Interviewer: The target is the sulfurtransferase TusD from Sodalis glossinidius: MSLDYCLMVTGPAYGNQRASSALQFARALLECGHRLGTVFFYQDGVHNANRLSAPAGDEVDLVRAWHELAQQHQVALHVCAAAALRRGVTDALQASLLKRSGENLQPGFELSGLGSLVQAALGCDRFIQF

The starting binder is this nanobody, numbered sequentially along its chain: QVQLQESGGGLVQPGGSLRLSCAASGYTPDFLFLNWVRQAPGEGREWVSGIVVADDGTYYADSVKGRFTIARDNVKNTLYLLMDSLKSDDTAVYYCARVRAVTNPRLRSTYWGQGTQVTVSS

A model of the two together, with the target as the first chain:
């Protein structure tokens, strides 16, 4: 029986295993025939959307891996706008509005609010936090 | 296991007001999101309003902004929806829905009440 999943990622791309575990879980659930509508990045998880991250040579490029997953499976990648801006992750629009120089949001990710997360969670069968 | 029970629905004239309640009983896990969702006849479910427990942030669908107010009473473990300036388009069954995050995918993350009917007609 196929289920609709939504994941919330609170761990950063590097420094612990939470985000990499979320990515592995996302790949596994899709391979098993389940659906993944949204991955929501909250708190320190917003760093998964920072395209300026430079992994070590023996580390997975997790930011790129998330983008690739979204392209392959039509997964929405939502980043909590408040959490992202507080942590220095921004798109061009918010950078301009806040008079900051530069943008670093990885293509394929979108800044959004916690209301969007709530709607995604209600629309799924399983809501899992990493 | 937690049980959610809505009350406060009924028949009301356009422009009128109602207050819906959703009491949670039984073992209650730590919920992240507390919500009202409605379903009009022949329609899909429409999210109406929600509270994010972590910061008490309240959120509303555009169709109800300025007319509806969501609130909660933590002592009574009860979620409320105050509905003002009701329109015929608000006629629906209203459900409360609560979401928790799980780390074990076999565990239920979303809990639904039985619903309460709201009918707005002259």
């Amino acid at each position: 029986m196929s289920l609709d999943y939504c994941l919330m990622v609170t761990g950063p791309a590097y420094g612990n295993q939470r985000a990499s575990s979320a990515l592995q879980f996302a790949r596994a659930l899709l391979e098993c025939g389940h659906r993944l509508g949204t991955v929501f990045f909250y708190q320190d998880g917003v760093h998964n959307a920072n395209r300026l991250s430079a992994p070590a040579g023996d580390e997975v490029d997790l930011v790129r891996a998330w983008h690739e997953l979204a392209q392959q499976h039509q997964v929405a990648l939502h980043v909590c706008a408040a959490a992202a801006l507080r942590r220095g992750v921004t798109d061009a629009l918010q950078a301009s509005l806040l008079k900051r120089s530069g943008e670093n949001l990885q293509p394929g990710f979108e800044l959004s609010g916690l209301g969007s997360l709530v709607q995604a969670a209600l629309g799924c069968d399983r809501f899992i936090q990493f | 296991q937690v049980q959610l029970q809505e009350s406060g629905g009924g028949l009301v004239q356009p422009g009128g007001s109602l207050r819906l309640s959703c009491a949670a009983s039984g073992y209650t896990p730590d919920f992240l999101f507390l919500n009202w969702v409605r379903q009009a006849p022949g329609e899909g479910r429409e999210w109406v309003s929600g509270i994010v427990v972590a910061d008490d942030g309240t959120y509303y669908a555009d169709s109800v902004k300025g007319r509806f107010t969501i609130a909660r009473d933590n002592v009574k473990n009860t979620l409320y929806l105050l509905m003002d300036s009701l329109k015929s388009d608000d006629t629906a069954v209203y459900y409360c829905a609560r979401v928790r995050a799980v780390t074990n995918p076999r565990l239920r993350s979303t809990y639904w009440g039985q619903g309460t009917q709201v009918t707005v007609s002259s």

Designer: All structures and binding changes here are computed predictions, not measurements.

Interviewer: I only have budget for changes that improve binding. Does L32F/R100Q/A101P qualify?

Designer: It qualifies; predicted binding goes up, making this candidate the incumbent. In CDR3, A101 touches only target F127, whereas proline also reaches target M8 and Q129. Its ring may add nonpolar surface while stiffening the loop, though no change is tested alone. In CDR1, position 32 loses its contact with target F127, which binder position 100 only grazes before and after.

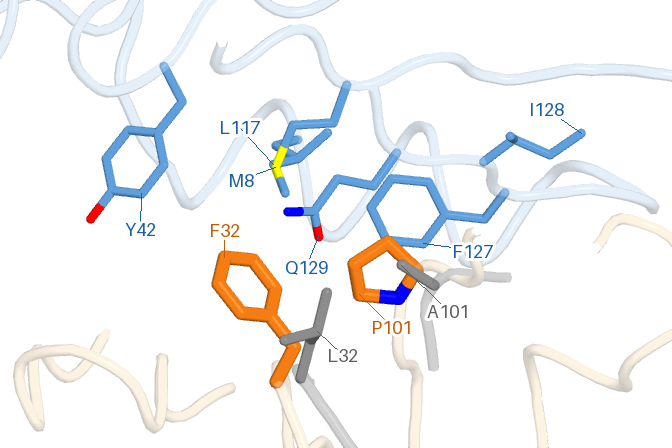
A101P and L32F near target M8, F127 and Q129, with old side chains gray, new ones orange and target residues blue. Throughout, dashed lines are the polar contacts of just the one model drawn; the discussion ignores those that don't recur across predictions.

Interviewer: Quick sanity check on Q100L/P101T/V102I: gain, loss, or wash?

Designer: A predicted loss. Within CDR3, T101 gives up target M8, and position 100 stays peripheral. Binder V102 makes backbone hydrogen bonds with target F127 and Q129; isoleucine adds packing against target R126 and I128 but drops the Q129 bond. Extra packing apparently cannot replace the original fit along this strand.

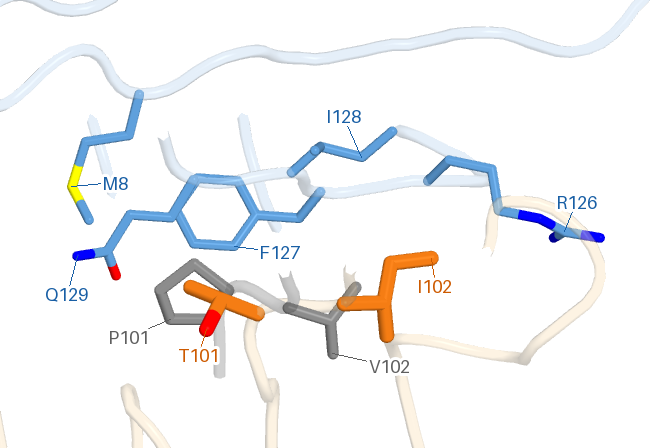
P101T and V102I beside target M8 and R126 through Q129.

Interviewer: Would F33M/P101H/T103N be preferred over the incumbent?

Designer: No, the incumbent is predicted to bind far better. In CDR1, methionine at 33 keeps target V118 but trades L117 and F127 for L114. Binder H101 hydrogen-bonds to target Q129 yet leaves M8 and F127, and binder V102 loses its backbone bond to F127. Position 103 still just brushes the target. Polar histidine may suit this greasy patch poorly.

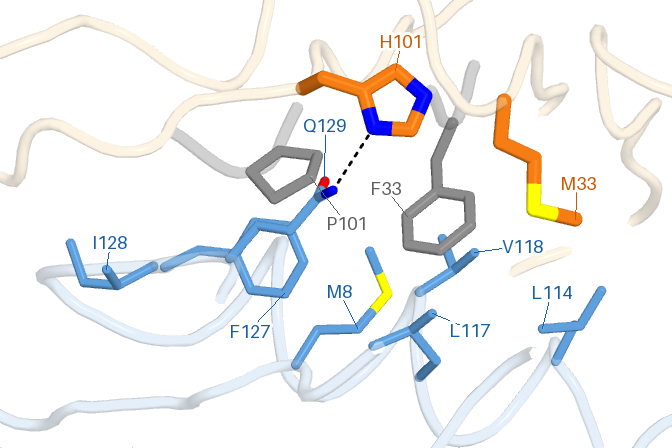
F33M and P101H with target M8, L114, V118, F127 and Q129.

Interviewer: Consider A97W/P105L. Does it raise, lower, or preserve binding?

Designer: It lowers predicted binding sharply. At the base of CDR3, A97 hardly reaches target L122, while tryptophan lies against the helix at V118, A121 and L122. Binder position 105 goes from skimming target R126 and I128 to resting on I128. But binder F33, W47 and V99 lose target F127, Q119 and L122, respectively, suggesting the added bulk displaces useful neighbors.

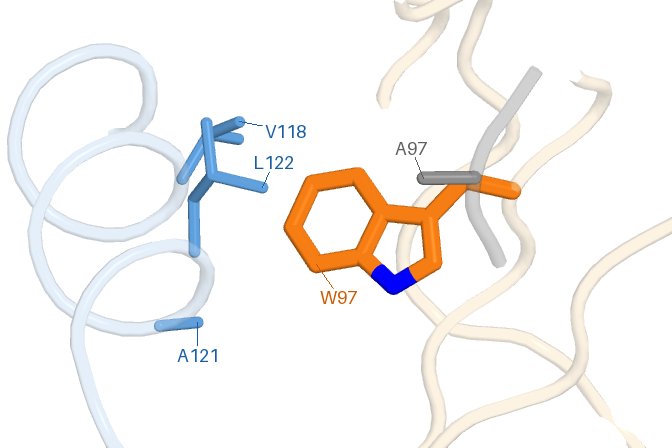
A97W with target V118, A121 and L122.

Interviewer: Can you tell me whether V52W/N104D/R108P damages the interface?

Designer: No, it is expected to benefit binding, and it becomes the incumbent. In CDR2, V52 meets only target L114. Tryptophan also reaches target M8 and Y42, hydrogen-bonding to the latter. A broad ring carrying a donor plausibly suits this site. CDR3 positions 104 and 108 make no lasting contact before or after, but could contribute through loop shape.

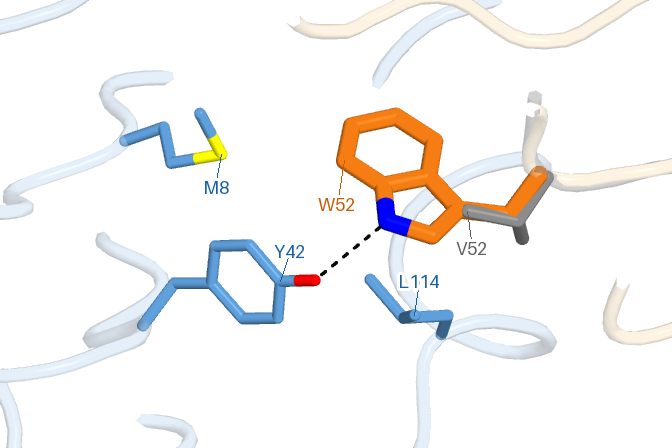
V52W with target M8, Y42 and L114.

Interviewer: True or false: A54I/D55E would cost some binding.

Designer: True, modelled binding falls. These CDR2 positions go from glancing contact to packing, I54 against target Y42 and L114, and E55 against L114. Meanwhile, binder F31 loses target M8, Y42 and Q129. That may be a poor exchange, and charged glutamate is an awkward partner for leucine.

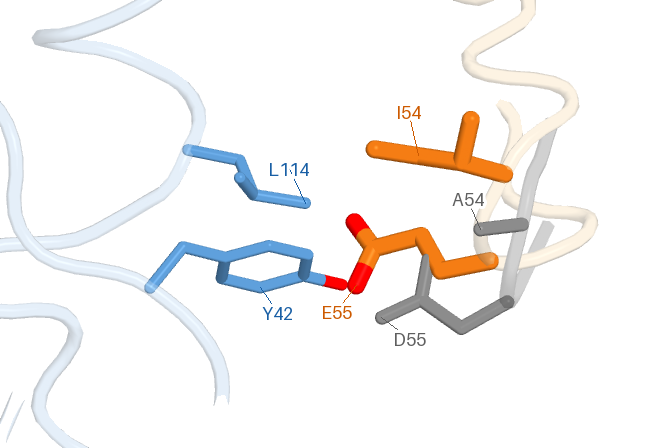
A54I and D55E beside target Y42 and L114.

Interviewer: Does W52V/D56G earn a place in a budget reserved for gains?

Designer: It doesn't; predicted binding goes down. Back to valine, binder position 52 keeps target L114 but gives up M8 and Y42, hydrogen bond included. That supports a role for tryptophan, although glycine at 56, which like the aspartate has no stable contact, might also loosen CDR2.

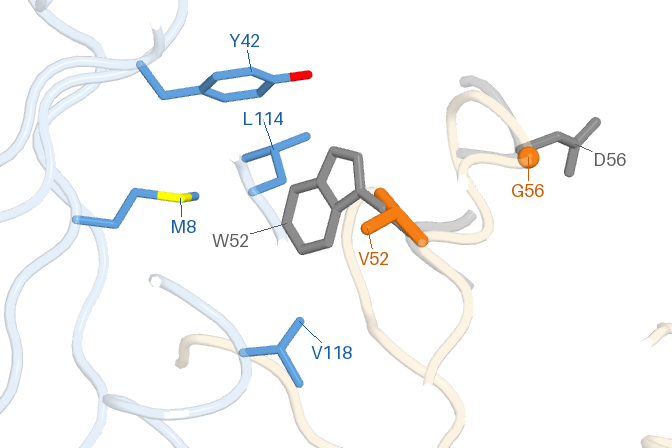
W52V and D56G with target M8, Y42, L114 and V118.

Interviewer: A quick check on F32L/S109K: gain, loss, or wash?

Designer: A computed gain, giving a new incumbent. In CDR3, S109 hydrogen-bonds to the backbone of target F127. Lysine instead bonds to the backbone of target A121, L122 and C124 and lies along C124 through F127. Its long chain probably delivers a positive charge to carbonyls exposed at the helix end. Binder position 32 returns to leucine, still without a steady contact, though an indirect effect is possible.

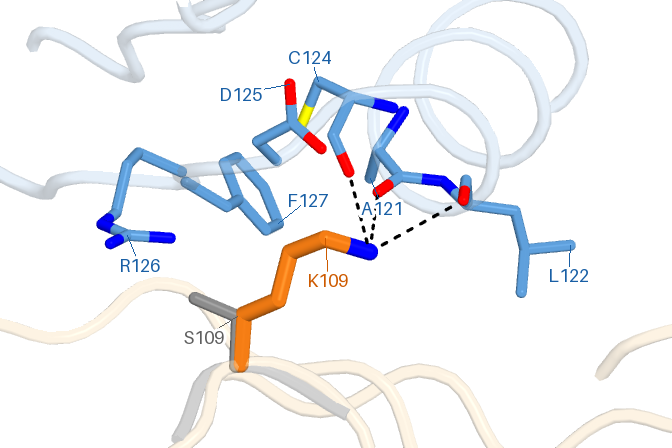
S109K with target A121, L122 and C124 through F127.

Interviewer: Would F33A/W52V/D56G engage the target better than the incumbent?

Designer: No, the incumbent has better predicted binding. Alanine at binder position 33 retains target V118 but loses L114 and L117, while V52 loses target Y42. G56 stays off the interface. Binder F31 also leaves target M8, T10 and Y42. The smaller side chains seem to leave hydrophobic surface poorly covered, despite new packing by binder L32.

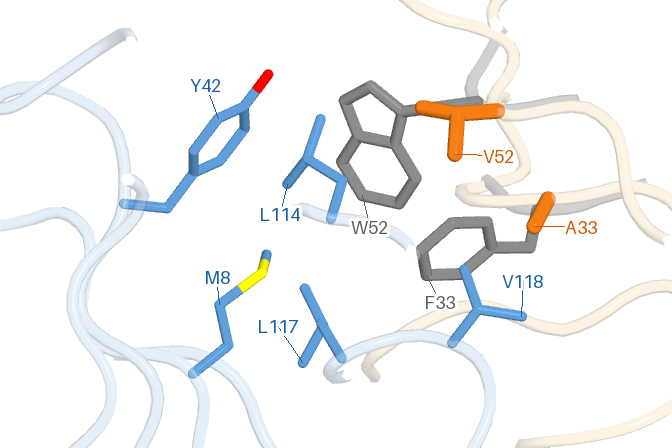
W52V and F33A with target Y42, L114, L117 and V118.

Interviewer: Take W52L/P101Y. Is binding raised, lowered, or preserved?

Designer: Greatly lowered, in the prediction. The incumbent's W52 engages target Y42 and L114, and its P101 sits against target M8, F127 and Q129. This candidate cannot be placed reliably on the target, so there are no new contacts to explain the drop.

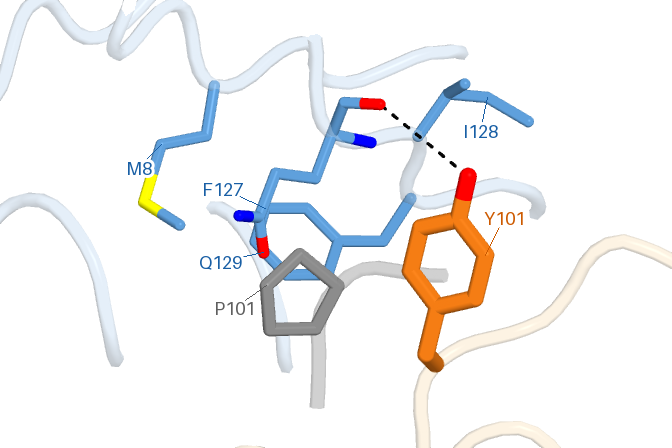
P101Y with target M8, F127, I128 and Q129.

Interviewer: Does N35W/W52F/V99F harm the interface?

Designer: Yes, predicted binding suffers badly. In CDR1, N35 only skims target V118, while tryptophan presses on A121 and L122. In CDR3, F99 keeps target A121 and F127 but loses L122. Binder F52 still covers target Y42 and L114 without the hydrogen bond, and binder F31 loses contacts. The enlarged residues at 35 and 99 may crowd the same stretch of helix.

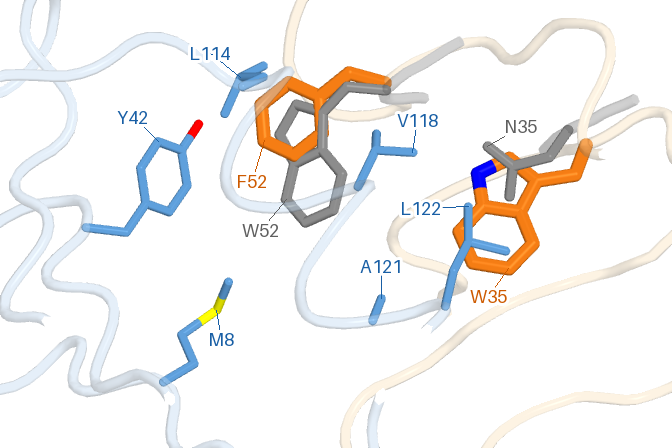
W52F and N35W with target Y42, L114, A121 and L122.

Interviewer: True or false: P101V/V102Y would weaken binding.

Designer: True, and the computed loss is large. The incumbent uses P101 for packing and V102 for backbone pairing with the target strand. Changing both may upset that geometry, but no trustworthy arrangement emerges to show how.

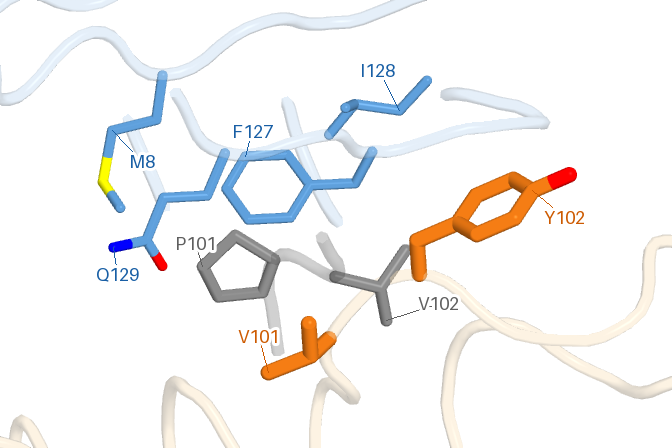
V102Y and P101V near target M8 and F127 through Q129.

Interviewer: If I can only afford improvements, does P101V/V102Y/K109N qualify?

Designer: It doesn't; predicted binding falls steeply. This candidate also replaces the binder lysine that reaches the backbone of target A121, L122 and C124. Its placement is again uncertain, and since the other two changes already fare badly together, it says little about asparagine.

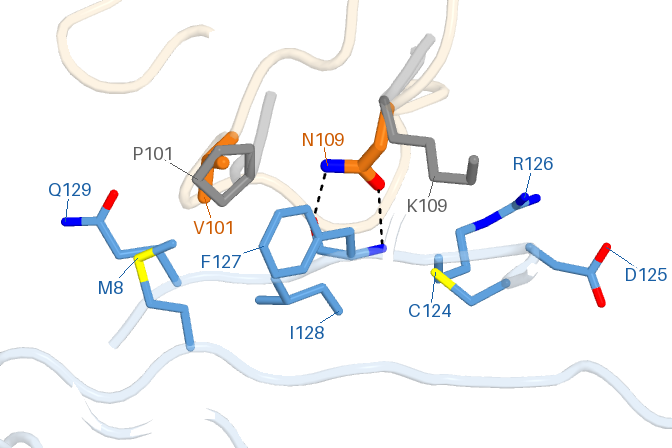
K109N and P101V with target M8 and C124 through Q129.

Interviewer: Is F33A/D56G a gain, a loss, or a wash?

Designer: A modelled loss. Binder A33 retains target L114 but loses L117 and V118, while G56 makes no stable contact. The binder shifts, and its F31 leaves target M8, T10 and Y42. W52 is retained here, which points toward a need for F33, although D56G is never tested alone.

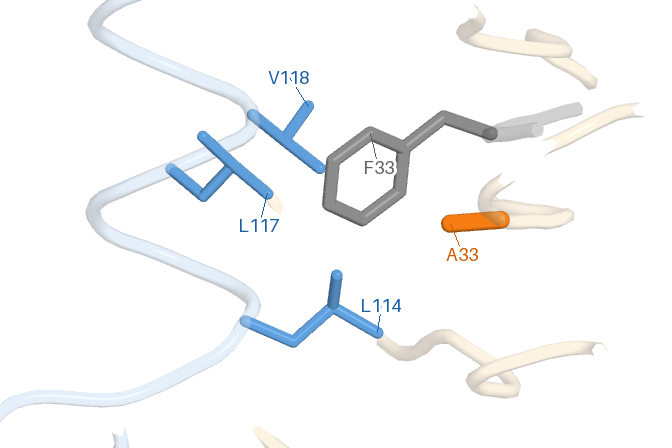
F33A with target L114, L117 and V118.

Interviewer: Would you prefer T103V/K109S to the incumbent?

Designer: No, the incumbent is expected to bind better. Binder position 103 touches target Q129 either way. Serine at 109 merely rests against target F127, losing lysine's backbone bonds to A121, L122 and C124. It is probably too short, though the accompanying change could contribute.

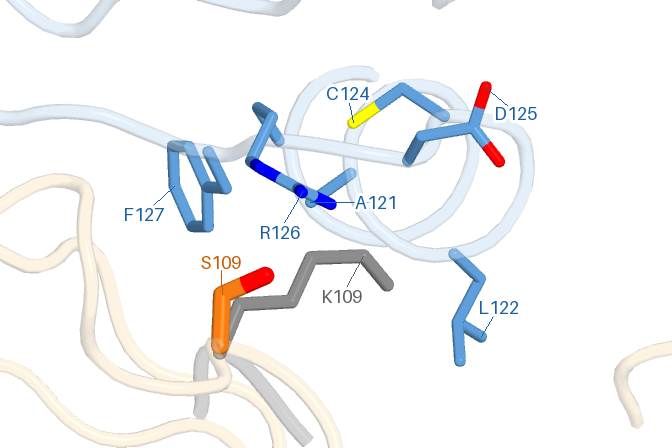
K109S with target A121, L122 and C124 through F127.

Interviewer: Which candidate is best overall?

Designer: The one carrying V52W/R100Q/A101P/N104D/R108P/S109K, with a confidently modelled interface and far better predicted binding than the start: QVQLQESGGGLVQPGGSLRLSCAASGYTPDFLFLNWVRQAPGEGREWVSGIWVADDGTYYADSVKGRFTIARDNVKNTLYLLMDSLKSDDTAVYYCARVQPVTDPRLPKTYWGQGTQVTVSS

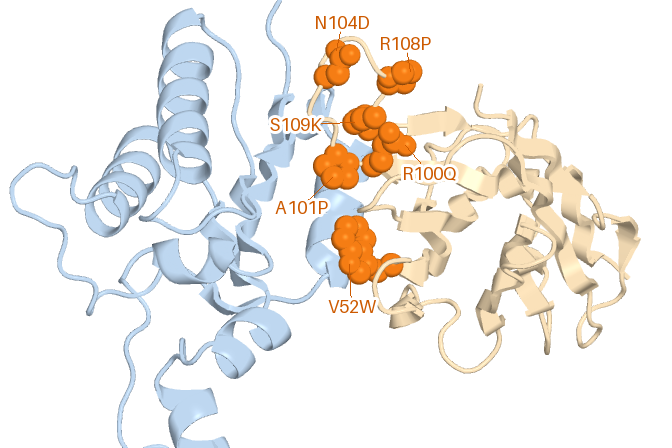
The final complex, target pale blue and binder pale orange, with side chains that differ from the start as orange spheres.

Interviewer: What does this target want from a binder?

Designer: The predictions favor hydrophobic cover for the target helix from L114 to L122, supplied by binder F33, W47, Y59, V99 and W112. They also favor aromatics around target Y42: binder F31 for packing, and W52 for packing plus a hydrogen bond. Along target F127 to Q129, they favor a compact proline at binder position 101 beside V102's backbone pairing. At the helix end, they favor a long donor, lysine, at binder position 109.

Although the changes come in groups, the pattern argues against shrinking binder positions 33 or 52, adding large rings at 35, 97 or 99, or disturbing 101 and 102. New contacts that displace established ones often come with weaker predicted binding.